The target is the phosphohistidine phosphatase SixA from Actinomyces.

Target sequence: MRRLVLVRHSKASHDAATDIERPLSSKGAELADLLARELRSRLVSADQLLVSPATRARETARPIRRRLEPSATSVHEEIYTLGANGILRLLVGQQAQARTVIVVGHEPTISILGHLLHDTDDDLASQISFGVPTATAVLLDVPCAWQELAPRTARIREILTARR

Starting minibinder: SEVKKALKKFKKSRKKTIKKAKKKKLNALDLVIAAIKFSASYFDLEDAVELNDDDDGNDEPYADLFKKAEKAYNKQMKKFKKALAKKLQ

In silico complex, binder last:
Amino acid sequence: MRRLVLVRHSKASHDAATDIERPLSSKGAELADLLARELRSRLVSADQLLVSPATRARETARPIRRRLEPSATSVHEEIYTLGANGILRLLVGQQAQARTVIVVGHEPTISILGHLLHDTDDDLASQISFGVPTATAVLLDVPCAWQELAPRTARIREILTARR
Amino acid sequence: SEVKKALKKFKKSRKKTIKKAKKKKLNALDLVIAAIKFSASYFDLEDAVELNDDDDGNDEPYADLFKKAEKAYNKQMKKFKKALAKKLQ
Repeated sequence: MRRLVLVRHSKASHDAATDIERPLSSKGAELADLLARELRSRLVSADQLLVSPATRARETARPIRRRLEPSATSVHEEIYTLGANGILRLLVGQQAQARTVIVVGHEPTISILGHLLHDTDDDLASQISFGVPTATAVLLDVPCAWQELAPRTARIREILTARR
Repeated sequence: SEVKKALKKFKKSRKKTIKKAKKKKLNALDLVIAAIKFSASYFDLEDAVELNDDDDGNDEPYADLFKKAEKAYNKQMKKFKKALAKKLQ
């Protein structure tokens, strides 16, 4: 069973010259570490950590990388610039042996992708269809090869939102 | 201020969202995308308000404004849930 984790970056400051440079706030950094800790308790391992180039996403990914020690971490412009289909193409291209893939990105794209992928109309699917707050991870089971990932082929198992 | 910018975006998104919820021709995916964008504007407003409080001001100058926005958000999200359920029947 493959696992996909879709992460909306943590709370960000506006103390930056451009949107892409917006860093996490102090509280955002604390929540990112809490989220990483919660993910560590749910995941045995991570293989790929795919990160938006935005500073707030990279800073959210940092504690995730530290605690989960994925085999590879990489930055992908598609996560910042393209919609859900752009991220889906990245996922379809993942190596067959990768079992756990984590994507750190943005709304509305994270929730749109989760909505497209889910195969069951339950309460978790309903939550994703109405968006998620910052510092949220959506955990999906992927019962197929990455190249077969398509709308309605995955199942949302858990939604984690870091809060104090 | 960042709170006022976020509030303006929320109000604009709410107005757009109300118009889309009334359109019978929108499909389920269009409603979902609208709901997600509206929720994002609400969560951004919440974050901006929290950052203003963390700046160690004397009080919560936007508490009443946010409470009003929360009520409006919850009301419109209930309408979205009903509209989406109707399209999926």

Every structure and binding outcome here is a computed prediction, not a measurement.

Does I18K/V32I increase binding, decrease it or leave it unchanged? Binder I18, in helix 1, has no steady target contact, while V32, in helix 2, rests against target H115 and S129.

Result: Predicted binding decreases. I32 keeps the same partners and K18 reaches target F130, but binder M77 and K81 lose that ring, and E2 stops packing against target H14. These losses may outweigh the gain.

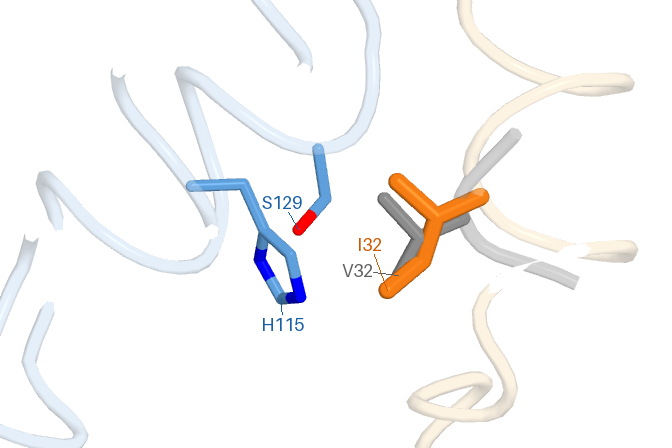
V32I beside target H115 and S129, with the old side chain gray, the new one orange and target residues blue. Here and below, any dashes link polar atoms that lie close in one sampled model; the text follows the consensus of the predictions, so the two can differ.

Does E50F/M77D show enhanced affinity over the baseline, still the starting design? Binder E50, in helix 2, forms a salt bridge with target K11; M77, in helix 3, lies against target F130.

Result: No, predicted affinity is greatly diminished. F50 finds no steady partner, D77 only grazes F130, and the binder shifts. Removing a charge pair while putting a carboxylate near an aromatic ring could be costly at both sites.

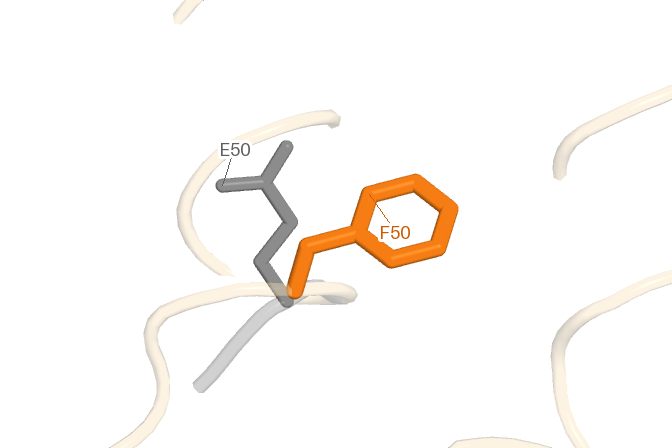
E50F, with the old binder laid onto the new pose and no target residue close enough to draw.

If the baseline acquires E2P/A40G, which way does binding move? Binder E2, in helix 1, hydrogen-bonds and packs with target H14; A40, in helix 2, brushes target E107.

Result: Sharply downward, in the model. P2 loses the hydrogen bond and G40 makes no steady contact. Proline and glycine both tend to destabilize helices, which may add to the cost.

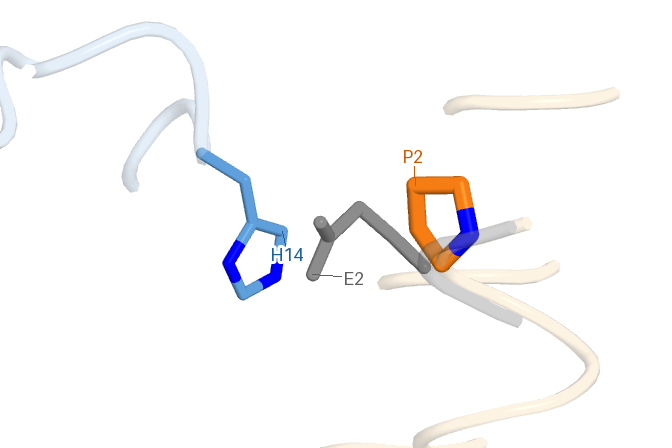
E2P next to target H14.

What does V32I/I36P do to the interaction? Binder V32 meets target H115 and S129, while I36, a turn along helix 2, nestles among target P108, S111, I112, S129, F130 and G131.

Result: It greatly loosens the predicted interaction, and the binder can no longer be placed reliably. Proline is the likelier culprit, since it removes a well-packed side chain and interrupts the helix's backbone hydrogen bonds.

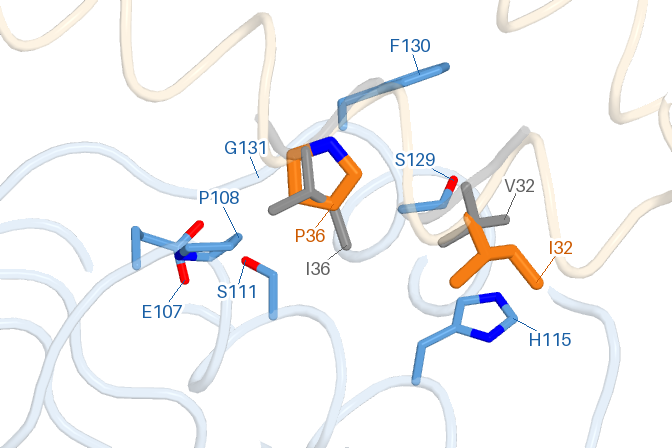
I36P and V32I among target residues including P108, H115, S129 and F130.

What is L29M/D47E likely to do to binding? In binder helix 2, L29 skims target H115 and L116. D47 packs and forms a salt bridge with target K11, and hydrogen-bonds to target T134.

Result: It is predicted to diminish binding severely, leaving no dependable pose. Glutamate keeps the charge but adds length, so the fit at 47 may be precise, though L29M could also contribute.

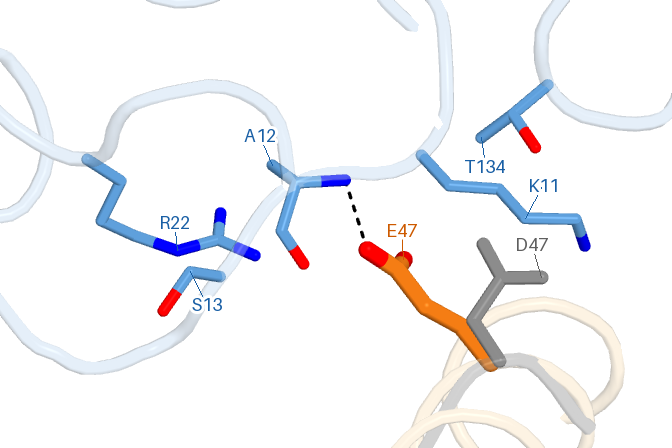
D47E with target K11, T134 and nearby residues.

Is binding impaired by I36M/K81E? Binder I36 fills the patch around target P108 and I112, and K81, in helix 3, leans on target F130.

Result: Yes, modelled binding is badly impaired, and the binder's placement becomes uncertain. Flexible methionine may fit less well than branched isoleucine, and glutamate may be a poorer neighbor for the ring than lysine's long hydrocarbon stem.

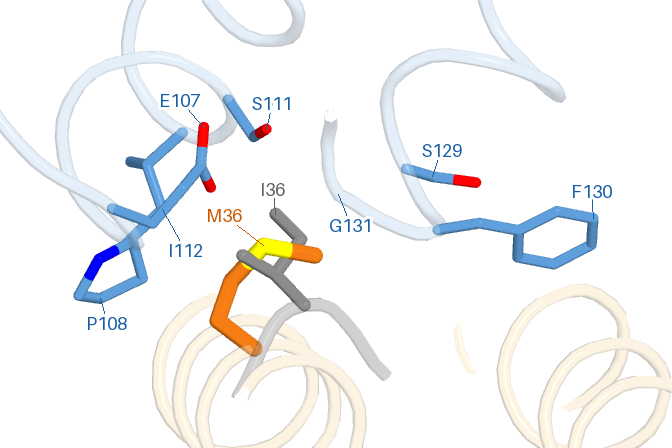
I36M among target residues including P108, S111, I112 and F130.

Is binding increased, decreased or unchanged with L29Q/L84E? Both binder leucines make only glancing contacts, L29 with target H115 and L116, and L84, in helix 3, with target F130.

Result: Decreased, by prediction. Q29 stays peripheral and E84 hydrogen-bonds to target S129, but binder I36 loses its packing on F130. An exposed hydrogen bond may be poor compensation for nonpolar contact.

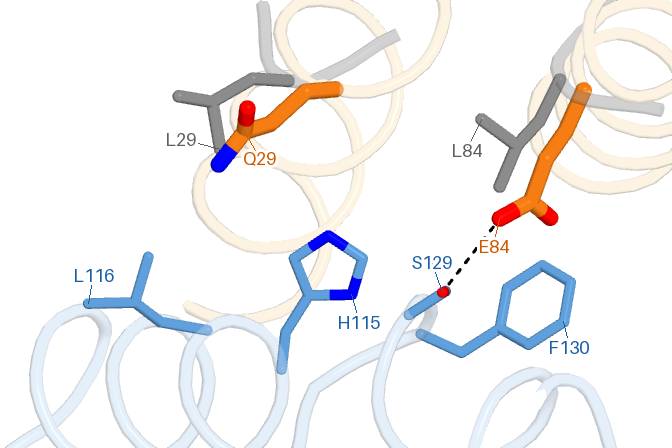
L84E and L29Q with target H115, L116, S129 and F130.

Does E2Q/D47Y have enhanced affinity over the baseline? Binder E2 engages target H14, and D47 links target K11 and T134.

Result: No, computed affinity is much diminished, with no trustworthy pose to inspect. Bulky, neutral tyrosine cannot replace aspartate's salt bridge, a plausible cause that cannot be separated from E2Q.

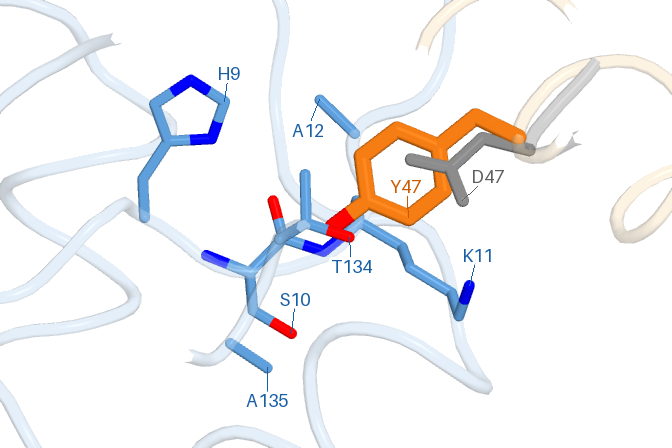
D47Y laid onto the baseline's pose, near target residues including H9, K11 and T134.

Which way would binding move with S39N/F43T? In binder helix 2, S39 hydrogen-bonds to the backbone of target F130, and F43 covers target V132 and P133.

Result: Downward, the prediction says. N39 touches F130 without that bond, and T43 trades the packing for a hydrogen bond to target R8. Binder E2 gains hydrogen bonds too, but V32 and I36 lose contacts. The new polar links apparently do not repay the lost packing.

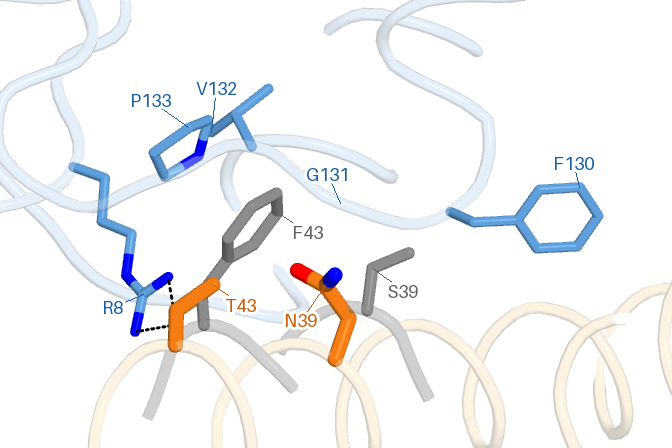
F43T and S39N with target R8 and F130 through P133.

What does L29T/A35M do to the interaction? Binder L29 sits at the fringe of target H115 and L116; A35, in helix 2, sits against target F130.

Result: It loosens the modelled interaction. T29 just reaches H115, and M35 contacts target S129 and F130, while binder I36 loses F130. The larger side chain may crowd its neighbor off the ring.

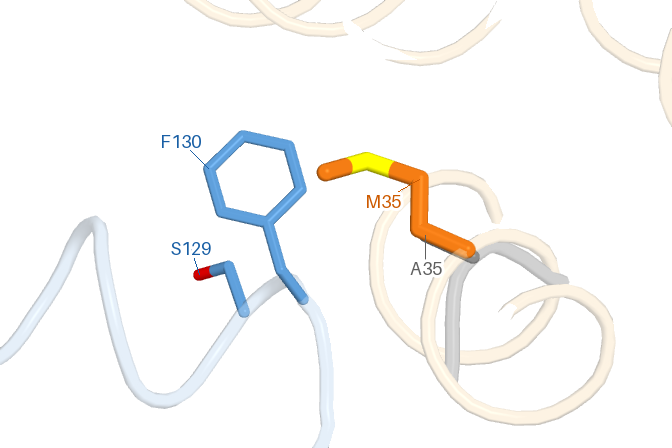
A35M beside target S129 and F130.

What is L29F/D47S likely to do to binding? Binder L29 is only lightly engaged, whereas D47 holds target K11 and T134.

Result: A large drop is expected, and no reliable pose emerges. Serine is short and uncharged. Every replacement of D47 has accompanied a large loss, suggesting that both its charge and its reach matter, though none is tested alone.

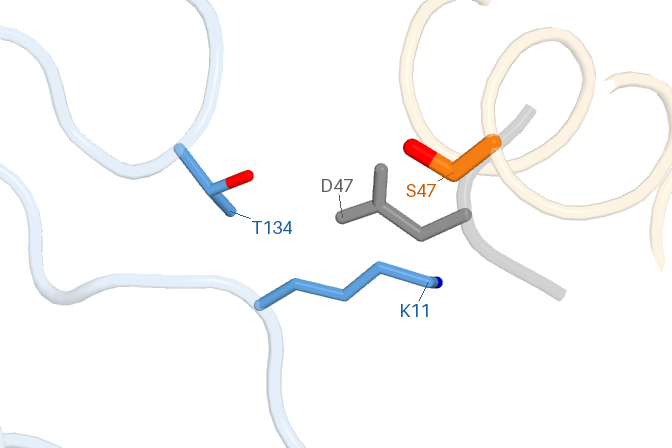
D47S with target K11 and T134.

Is binding impaired by I18K/L51D? Binder I18 has no steady partner, and L51, in helix 2, lightly touches target A12, S13 and S25.

Result: Not at all; predicted binding is enhanced, and this variant becomes the baseline. K18 makes no steady contact, while D51 joins binder D47 and E50 in pairing with target K11. An acid probably suits this polar, positive patch better than leucine does, although the two mutations are not separated.

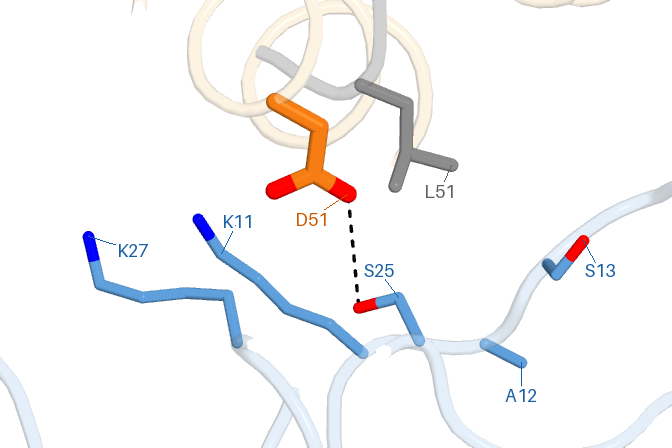
L51D with target K11, A12, S13, S25 and K27.

Does V32I/Q76F increase, decrease or preserve the new baseline's binding? Binder V32 contacts target H115 and S129; Q76, in helix 3, has no steady target contact.

Result: Predicted binding increases greatly, and both mutations join the baseline. I32 keeps the same partners, and F76 settles against target F130. Binder R14 now packs there too and hydrogen-bonds to the backbone of target F130 and G131. Meanwhile binder M77 and K81 leave the ring, and E2 stops packing against target H14. Aromatic packing by F76 is an appealing explanation, but I32 may share the credit.

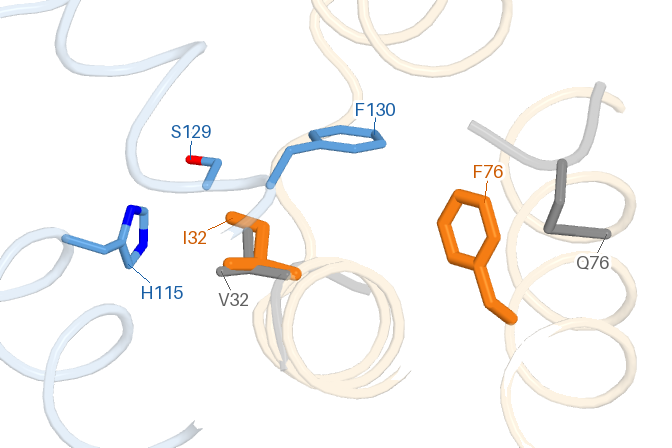
V32I and Q76F with target H115, S129 and F130.

Does L29V/A35K enhance affinity over this baseline? Binder L29 grazes target H115, and A35 is tucked against target F130.

Result: No, predicted affinity falls steeply, and the binder has no convincing placement. As with methionine earlier, there may be too little room at 35, and lysine also brings a charge to a nonpolar contact.

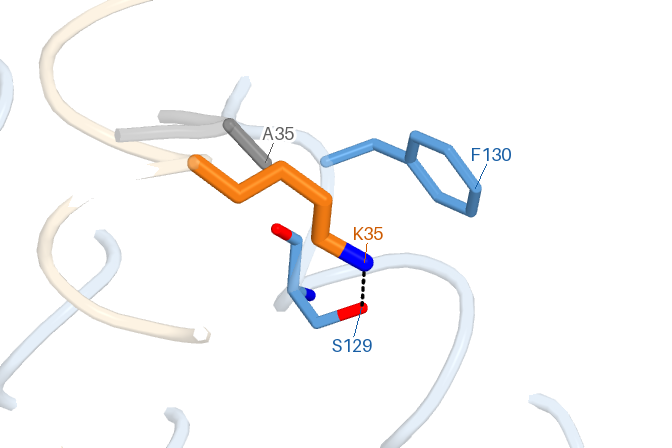
A35K beside target S129 and F130.

If the baseline takes on K22D/D51E, where does binding go? Binder K22, in helix 1, forms a salt bridge with target D123, as binder D51 does with target K11.

Result: Far downward, as computed. Both bridges disappear: D22 hydrogen-bonds to target S126, and E51 rests on target S25. Binder R14 also loses its bond to target G131, and T17 leaves target F130. Repulsion from D123 may displace helix 1, while glutamate may be too long to pair well with K11.

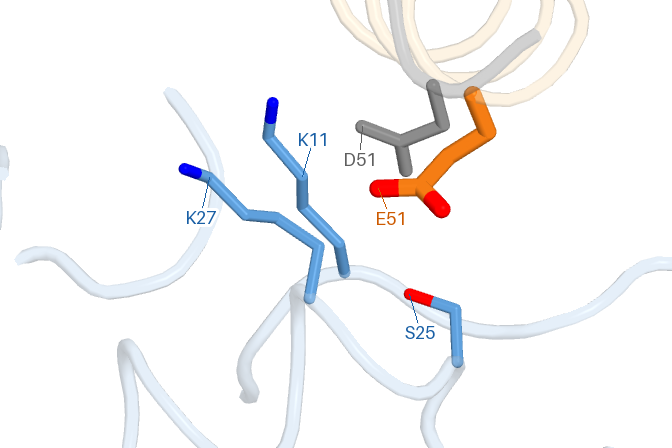
D51E with target K11, S25 and K27.

The best design overall carries I18K/V32I/L51D/Q76F and is predicted to bind far better than the start, with a confidently modelled interface.

Final sequence: SEVKKALKKFKKSRKKTKKKAKKKKLNALDLIIAAIKFSASYFDLEDAVEDNDDDDGNDEPYADLFKKAEKAYNKFMKKFKKALAKKLQ

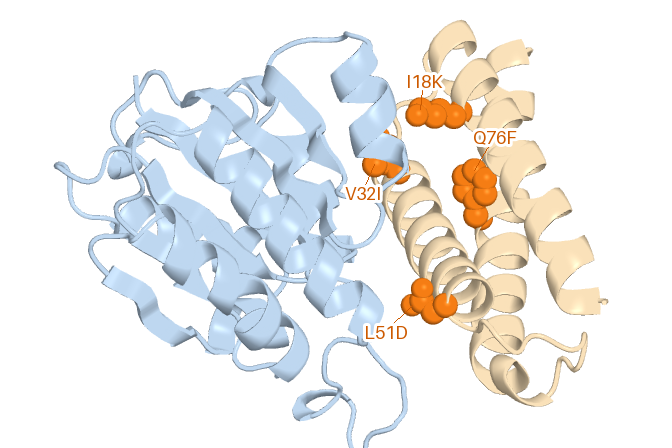
The final complex, with the target pale blue, the binder pale orange and the mutated side chains as orange spheres.

The predictions favor a binder whose helix 2 carries most of the interface. That means branched, nonpolar I32, I33 and I36 against the target surface spanning P108, I112, H115 and S129, and aromatic F43 over target V132 and P133. Target F130 is best enclosed from all three helices, with small A35, aromatic F76 and helix 1 residues 14, 17, 18 and 21 around it, while binder R14 and S39 hydrogen-bond to its backbone.

They also favor matched charges: binder D47, E50 and D51 around target K11, binder D44 facing target R8, and binder K22 facing target D123. Because mutations come in pairs, lessons about single positions remain inferences. Still, the predictions argue against proline or glycine within helix 2, long side chains at 35, acids beside target F130, and exchanging aspartate for glutamate at 47 or 51.